Target: DsrE family protein from a Chloroflexota bacterium.

Target sequence: MHLVLCLLSGPRSEGAHTVKALATAALEGGHRVSVFLAGDGTGHGETLAPLRQAGARVVGCSADAAVRGWDRPGMPGRGSFVDLGEMAADADHLLVF

Starting antibody Fv, numbered sequentially along each chain: VH: EVQLQQSGPELVKPGASVKMSCKASGYTGHINISHWVKQKPGQGLEWIGYIGTKNGNAKYNEKFKGKATLTSDKSSSTAYMELSSLTSEDSAVYYCARQYLPQYWGQGTLVTVSA VL: DIVMTQSPATLSVTPGDRVSLSCRASQSVTHDVHWYRQKSHESPRLLIKYHNDLESGIPSRFSGSGSGSDFTLSINSVEPEDVGVYYCQNTNSKIYTFGSGTKLEIK

This is the structural model for those sequences.
Amino acid sequence: MHLVLCLLSGPRSEGAHTVKALATAALEGGHRVSVFLAGDGTGHGETLAPLRQAGARVVGCSADAAVRGWDRPGMPGRGSFVDLGEMAADADHLLVF
Amino acid sequence: EVQLQQSGPELVKPGASVKMSCKASGYTGHINISHWVKQKPGQGLEWIGYIGTKNGNAKYNEKFKGKATLTSDKSSSTAYMELSSLTSEDSAVYYCARQYLPQYWGQGTLVTVSA
Amino acid sequence: DIVMTQSPATLSVTPGDRVSLSCRASQSVTHDVHWYRQKSHESPRLLIKYHNDLESGIPSRFSGSGSGSDFTLSINSVEPEDVGVYYCQNTNSKIYTFGSGTKLEIK
Repeated sequence: MHLVLCLLSGPRSEGAHTVKALATAALEGGHRVSVFLAGDGTGHGETLAPLRQAGARVVGCSADAAVRGWDRPGMPGRGSFVDLGEMAADADHLLVF
Repeated sequence: EVQLQQSGPELVKPGASVKMSCKASGYTGHINISHWVKQKPGQGLEWIGYIGTKNGNAKYNEKFKGKATLTSDKSSSTAYMELSSLTSEDSAVYYCARQYLPQYWGQGTLVTVSA
Repeated sequence: DIVMTQSPATLSVTPGDRVSLSCRASQSVTHDVHWYRQKSHESPRLLIKYHNDLESGIPSRFSGSGSGSDFTLSINSVEPEDVGVYYCQNTNSKIYTFGSGTKLEIK
């Protein structure tokens, strides 16, 4: 199973907590997990590091991050909505937060 | 820092079984998947399977069904692999690795099957 | 089962060379290809996740590219410490499969 989680809400929101819980459960079940960060969701740095290290694919929209002043060298998973489109085409489930 | 410590080398006879262990230390994350990988001397890597060390659920490469049995002890963060009905084809180094993608690797357990 | 074919089997290079290692899947694996290096008598080390995501602590001279069935690991200036066997791995399928490996050695 491939679970895609699109995170739009910012670092202090309930959305990030829900994404972490769902991603953790899916990875423990041996499922593929992709997380796409868009809008205010591109502000998540350290919050998602454990998921990325555990093996979730984490990609953020560089343009959205740059507009918000968060785009910096070393931001992991830099990408665009083209990456979300590719994830969605390969997903069994796509959820937005 | 996460470290994976595997049990020591095994010298065994054909037809016997061997059970090896992989203990994680320094782990603070919630994701608990242990992979097992075979490498015959001078050869490549072959995925055996994984086990969820918290939930005990295992997934196997079809080639190793009936050969390998994966178990875990969630209280000690230890994964186990048992190899049965050993033949010379089972002589290899066996690695454990964690997490969903193998970021952390044990040092390997050498199994030598000799008459 | 998805077969991962790596080429060349052995690559002999001079320090400072730019090199590319090929990994081809027998069917599409989208972006779920990962790269490892194994030095002599050592455990494998994860270098690159999801075709192009460089693992923490890996030098920036390493990079990855590709999608679908064709993937490349590149080293823009080989150093002596890069000697070893490089494996690609597929995690898109039911059974996770490693490629046959490319041995990188110094001339």

All structures and effects on binding described here were predicted by computation, and none was measured.

## Trial 1: light Asp32

Light p.Asp32Ala left the predicted hold on the target about as it was in the starting design, the first incumbent. In CDR-L1, Asp32 had formed a salt bridge with target Arg32 while lying near the like-charged target Asp90. Alanine only grazed Arg32, which gained a hydrogen bond from light Asn92, and heavy Gln99 and Tyr100 lost their contacts with target Ala54. Relief of repulsion and the new bond may have offset the losses. The edit was not kept.

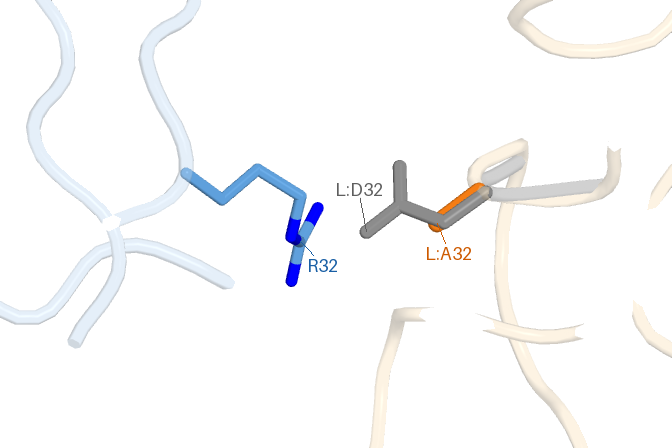
Light p.Asp32Ala beside target Arg32, with the old side chain gray, the new one orange and target residues blue. Dashes in these pictures mark polar contacts in a single prediction; the text counts only contacts that most of the models share.

## Trial 2: heavy Tyr100 and light Asp53

The predicted effect of heavy p.Tyr100Val + light p.Asp53Asn on binding, judged against the incumbent, was a large reduction. No reliable pose emerged. In CDR-H3, Tyr100 had packed against target Leu27, Gly30, His31, Arg32 and Gly55, and made a backbone hydrogen bond with Ala54. In CDR-L2, Asp53 had formed a salt bridge with target Arg52. Valine lacks the ring's reach and asparagine lacks the charge, so either edit could have been responsible.

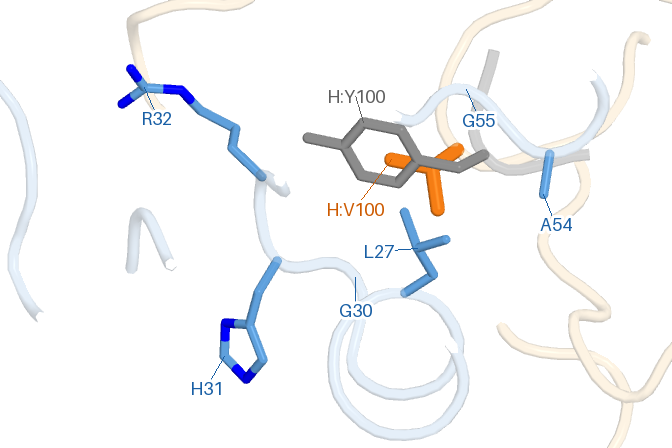
Heavy p.Tyr100Val with target Leu27, Gly30, His31, Arg32, Ala54 and Gly55.

## Trial 3: heavy Lys54

Heavy p.Lys54Arg, compared with the incumbent, was predicted to roughly preserve affinity. The CDR-H2 lysine had only brushed target Glu28, whereas arginine formed a salt bridge with it. Heavy Asn32 also gained a backbone hydrogen bond to Glu28, and light Asp32 no longer lay close to target Asp90. These apparent gains brought no clear benefit, perhaps because lysine already supplied the useful charge. Lysine stayed.

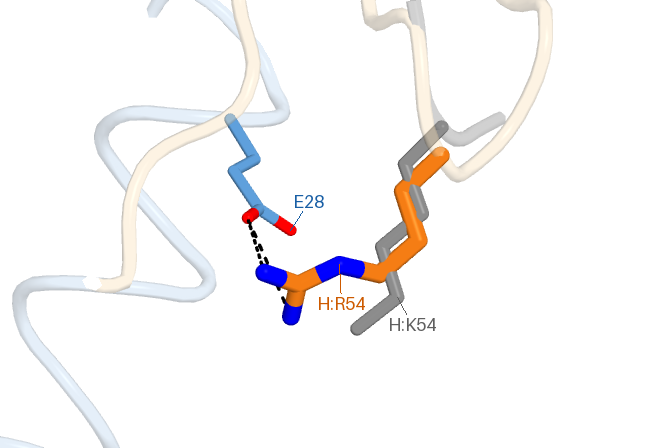
Heavy p.Lys54Arg beside target Glu28.

## Trial 4: heavy Asn32 and light Tyr50

Heavy p.Asn32Leu + light p.Tyr50Asn was evaluated for binding, and the prediction was strongly unfavorable relative to the incumbent. The complex could not be modelled with confidence. In CDR-H1, Asn32 had lightly touched target Glu28. In CDR-L2, Tyr50 had lain across target Gly55, Ala56 and Arg57 and hydrogen-bonded to the Gly55 backbone. Losing that broad ring contact was a plausible cause, but so was placing a hydrophobic leucine beside an acid.

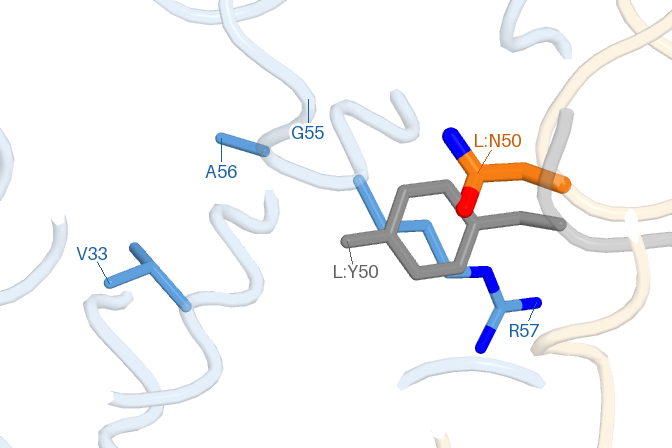
Light p.Tyr50Asn with target Val33, Gly55, Ala56 and Arg57.

## Trial 5: heavy Tyr100

If tested, heavy p.Tyr100Trp would be expected to come out about level with the incumbent. Tryptophan covered the same target residues as tyrosine, and hydrogen bonds to the backbone of target Gly30 and His31 replaced the one to Ala54. This glycine-rich surface appeared to accept either large aromatic, as might be expected where a flat ring can lie against exposed backbone. Tyrosine was retained.

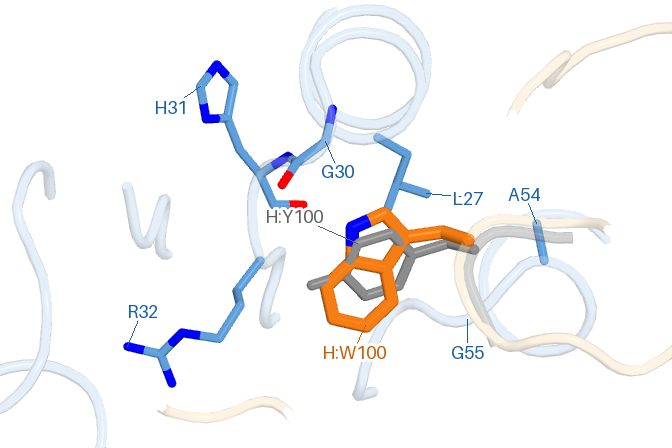
Heavy p.Tyr100Trp with target Leu27, Gly30, His31, Arg32, Ala54 and Gly55.

## Trial 6: heavy Ile31 and Asn55

Heavy p.Ile31Val + heavy p.Asn55Ser made the predicted hold tighter than the incumbent's. In CDR-H1, Ile31 had packed against target Thr24, Leu27, Glu28 and Ala54, and valine kept all but Glu28. In CDR-H2, Asn55 had grazed Glu28, while serine made no lasting contact. Heavy Tyr100 stopped packing on target Arg32, and light Asp32 was no longer close to target Asp90.

A smaller side chain may have seated better against the target helices, though this trial could not apportion credit. The design with both edits became the incumbent.

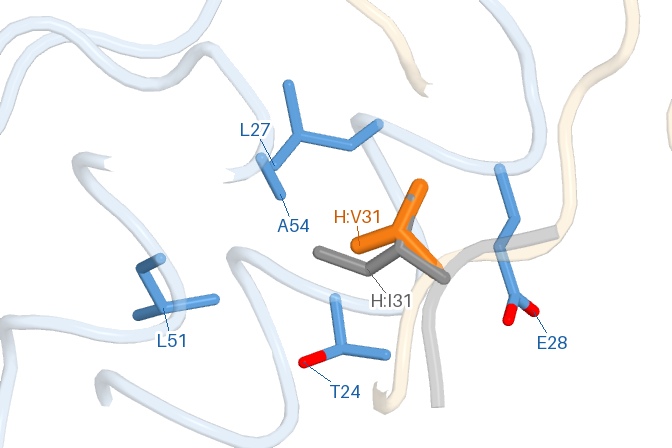
Heavy p.Ile31Val with target Thr24, Leu27, Glu28, Leu51 and Ala54.

## Trial 7: heavy Thr28

The computed effect of heavy p.Thr28Asp on binding, judged against the incumbent, was an improvement. Neither residue at this CDR-H1 position contacted the target consistently. Further along the loop, however, heavy Val31 now packed on target Glu28, and heavy Asn32 hydrogen-bonded to that glutamate through both backbone and side chain. The aspartate probably acted indirectly, by influencing how the loop sat. It was carried forward in the new incumbent.

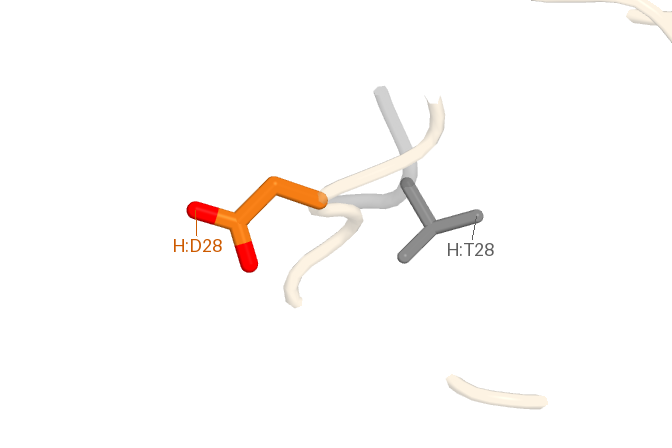
Heavy p.Thr28Asp, with no target residue near enough to be drawn.

## Trial 8: heavy Lys54

Heavy p.Lys54Ser, compared with the incumbent, was predicted to reduce affinity. Lysine had no persistent target contact in this background, while serine gained a hydrogen bond to target Glu28, so direct contacts did not explain the decline. Since arginine had been tolerated earlier, a positive charge near Glu28 may have helped even without touching it. The edit was dropped.

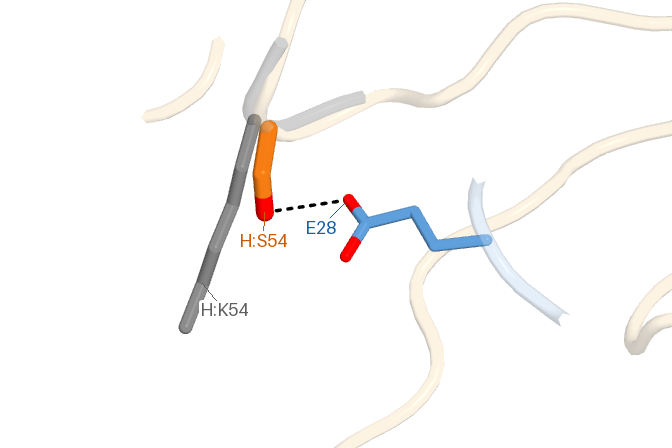
Heavy p.Lys54Ser beside target Glu28.

## Trial 9: heavy Gly29 and Lys54

Heavy p.Gly29Ser + heavy p.Lys54Ser was assessed against the incumbent, and the prediction for binding was unfavorable. Neither position made steady contact with the target before or after. Removing Lys54 had already been detrimental alone and could have accounted for the result, leaving the effect of serine in CDR-H1 unresolved.

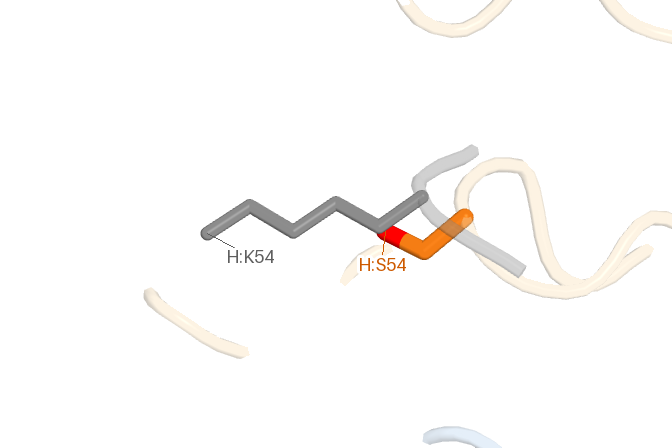
Heavy p.Lys54Ser, with no target residue within drawing range.

## Trial 10: heavy Gly29 and light His31

Heavy p.Gly29Ser + light p.His31Tyr would be expected to fall far behind the incumbent in a binding test. Heavy position 29 remained out of contact. In CDR-L1, tyrosine kept the histidine's packing on target Arg57 and added packing and a hydrogen bond with target Glu86. Heavy Gln103 also gained a hydrogen bond to target Gln53.

However, light Asp32 again approached target Asp90, and target Glu28 lost its packing with heavy Val31 and a hydrogen bond from heavy Asn32. The bulkier ring may have shifted the binder, or replacing glycine may have strained CDR-H1.

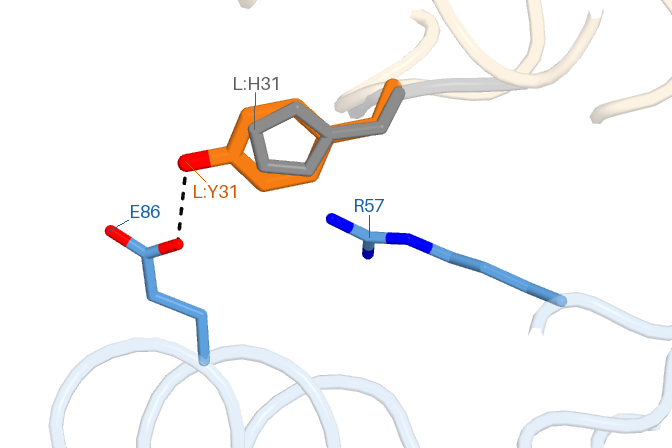
Light p.His31Tyr with target Arg57 and Glu86.

## Trial 11: heavy Lys54 and light Asp32

Heavy p.Lys54Ser + light p.Asp32Ala left the modelled hold much looser than the incumbent's. Serine made a backbone hydrogen bond with target Glu28 where lysine had made no regular contact, and alanine merely packed on target Arg32 in place of the salt bridge. Heavy Tyr100 regained packing on Arg32, and light Thr30 and His31 hydrogen-bonded to target Asp90 and Glu86, respectively. Heavy Asn32 lost a hydrogen bond to Glu28.

The decline exceeded that from the serine alone, although the alanine had been neutral in the starting design. The salt bridge may have mattered more in this background, or once Lys54 was gone.

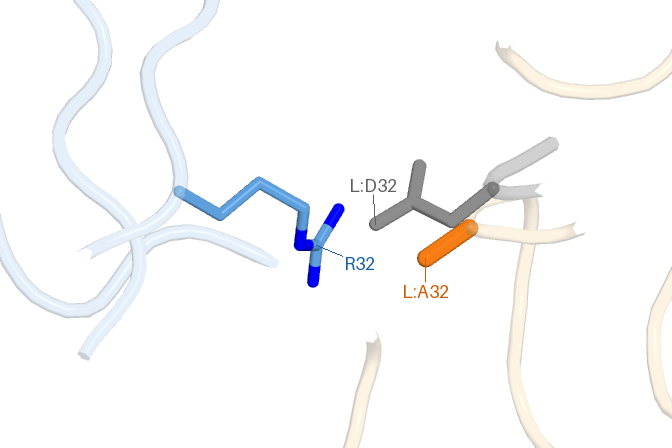
Light p.Asp32Ala beside target Arg32.

## Trial 12: heavy Leu101

The predicted effect of heavy p.Leu101Met on binding was a reduction relative to the incumbent. In CDR-H3, leucine had packed on target Gly55 and made a backbone-to-backbone hydrogen bond with target Ala54. Methionine kept the packing but lost the bond, while heavy Tyr100 picked up contact with target Arg32. Branched leucine may have positioned the loop backbone better than the more flexible methionine.

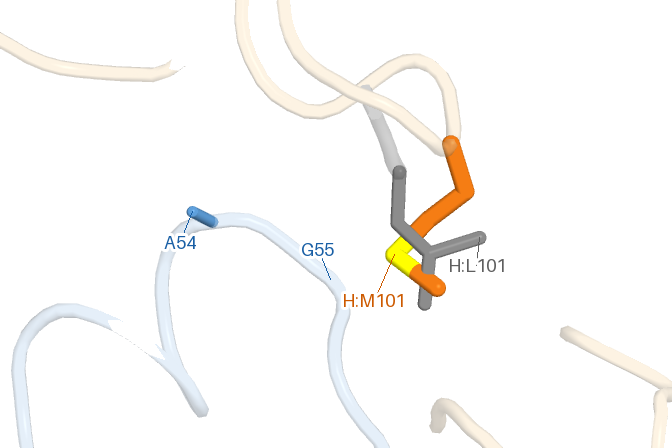
Heavy p.Leu101Met with target Ala54 and Gly55.

## Trial 13: heavy Ile33 and light Thr30

Heavy p.Ile33Tyr + light p.Thr30Ser, compared with the incumbent, was predicted to reduce affinity sharply. In CDR-H1, Ile33 had skimmed target Leu27, Glu28 and Gly30, whereas tyrosine packed on Gly30. In CDR-L1, Thr30 had brushed target Arg32 and Asp90, and serine brushed only Asp90.

Light His31 gained packing and a hydrogen bond with target Glu86, but hydrogen bonds were lost from heavy Asn32 to target Glu28, heavy Tyr50 to the target Gly29 backbone, and heavy Leu101 to target Ala54. The larger ring may have wedged the heavy chain away, though neither edit was tried alone.

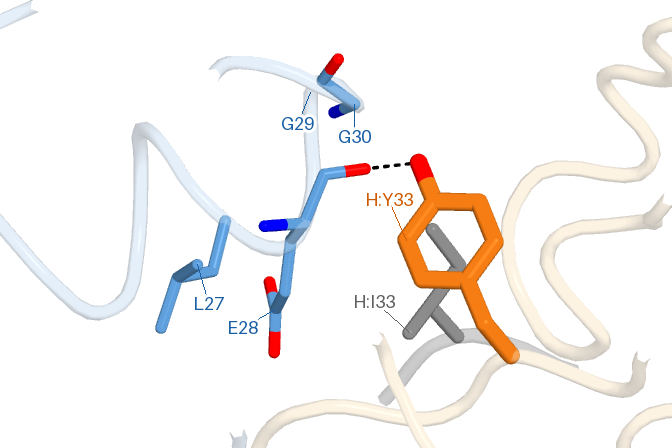
Heavy p.Ile33Tyr with target Leu27, Glu28, Gly29 and Gly30.

## Trial 14: heavy Val31

Heavy p.Val31Ile was evaluated against the incumbent, and the computed effect on binding was unfavorable. Isoleucine kept the packing on target Thr24, Leu27 and Ala54 but lost valine's contact with Glu28. Isoleucine had reached Glu28 in the starting design, so that contact alone was an incomplete explanation. This reversion did isolate a preference for valine, suggesting that its smaller size had contributed to the gain in trial 6.

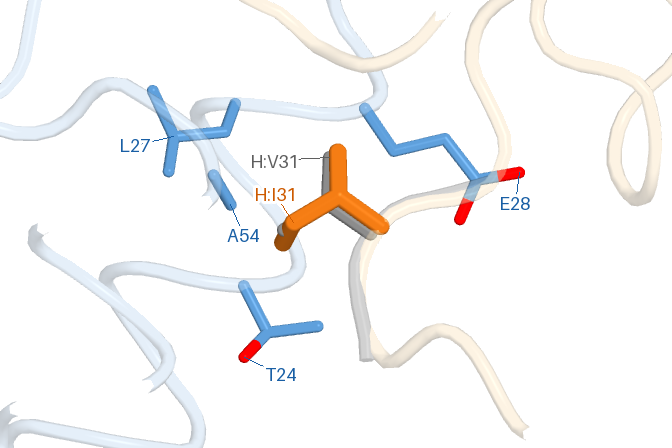
Heavy p.Val31Ile with target Thr24, Leu27, Glu28 and Ala54.

## Trial 15: light Thr91

If tested, light p.Thr91Ser would be expected to come out behind the incumbent. Both side chains at this CDR-L3 position only grazed target Arg32, and the differences lay in the heavy chain. There Ile33 gained packing on target Glu28, but Val31 lost it, and the hydrogen bonds from Asn32 to Glu28 by its side chain and from Tyr50 to the target Gly29 backbone disappeared. Threonine's methyl group may have helped support the arrangement of the loops.

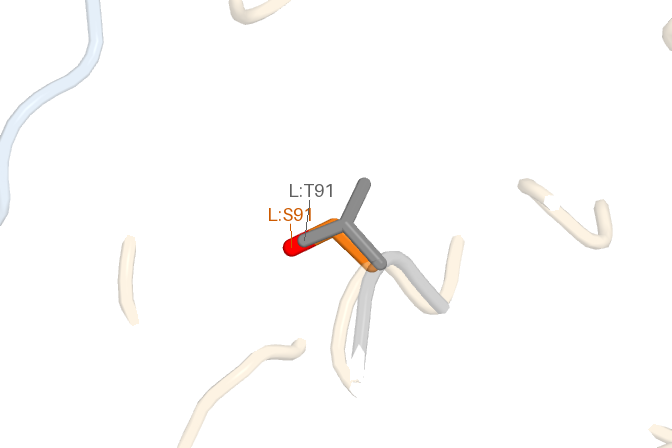
Light p.Thr91Ser, with no target residue close enough to be shown.

## The resulting design

The best design came from trial 7 and carried heavy p.Thr28Asp + heavy p.Ile31Val + heavy p.Asn55Ser. It was predicted to bind far better than the starting design, through a confidently modelled interface.

Final sequence: VH: EVQLQQSGPELVKPGASVKMSCKASGYDGHVNISHWVKQKPGQGLEWIGYIGTKSGNAKYNEKFKGKATLTSDKSSSTAYMELSSLTSEDSAVYYCARQYLPQYWGQGTLVTVSA VL: DIVMTQSPATLSVTPGDRVSLSCRASQSVTHDVHWYRQKSHESPRLLIKYHNDLESGIPSRFSGSGSGSDFTLSINSVEPEDVGVYYCQNTNSKIYTFGSGTKLEIK

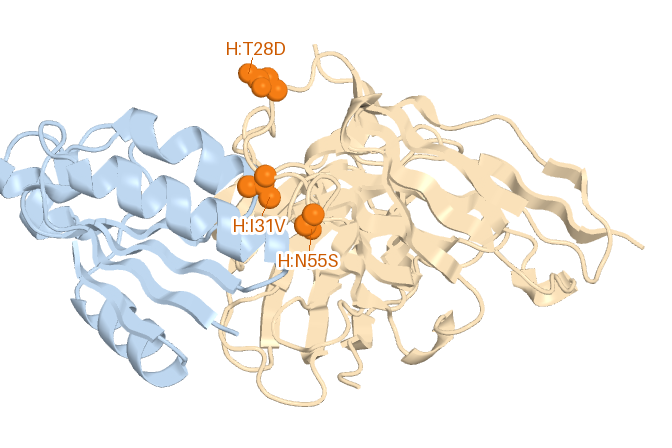
The whole final complex, with the target pale blue, the binder pale orange and side chains that differ from the start as orange spheres.

## What the predictions favored

On the heavy chain, the predictions favored a compact hydrophobic valine at position 31, against target Thr24, Leu27, Glu28 and Ala54. In the best design, polar Asn32 bonded to target Glu28 and Tyr50 to the target Gly29 backbone, with Asp28 apparently helping indirectly. Position 100 suited a large aromatic over target Leu27, Gly30, His31 and Gly55, position 101 preferred leucine to methionine, and position 54 favored a positive charge.

On the light chain, the favored design had Tyr50 across target Gly55 to Arg57, His31 on Arg57, and Tyr96 bonded to the target Gly30 backbone. Asp32 and Asp53 paired with target Arg32 and Arg52, although neither salt bridge was shown to be essential by itself.

The predictions argued against serine at heavy 54 or light 91. With less certainty, because the edits came in pairs, they also discouraged shrinking heavy Tyr100 or light Tyr50, replacing heavy Gly29, and adding bulk at heavy 33 or light 31. New contacts with target Glu86 appeared only in designs predicted to bind far worse, each of which had also lost a hydrogen bond between heavy Asn32 and target Glu28.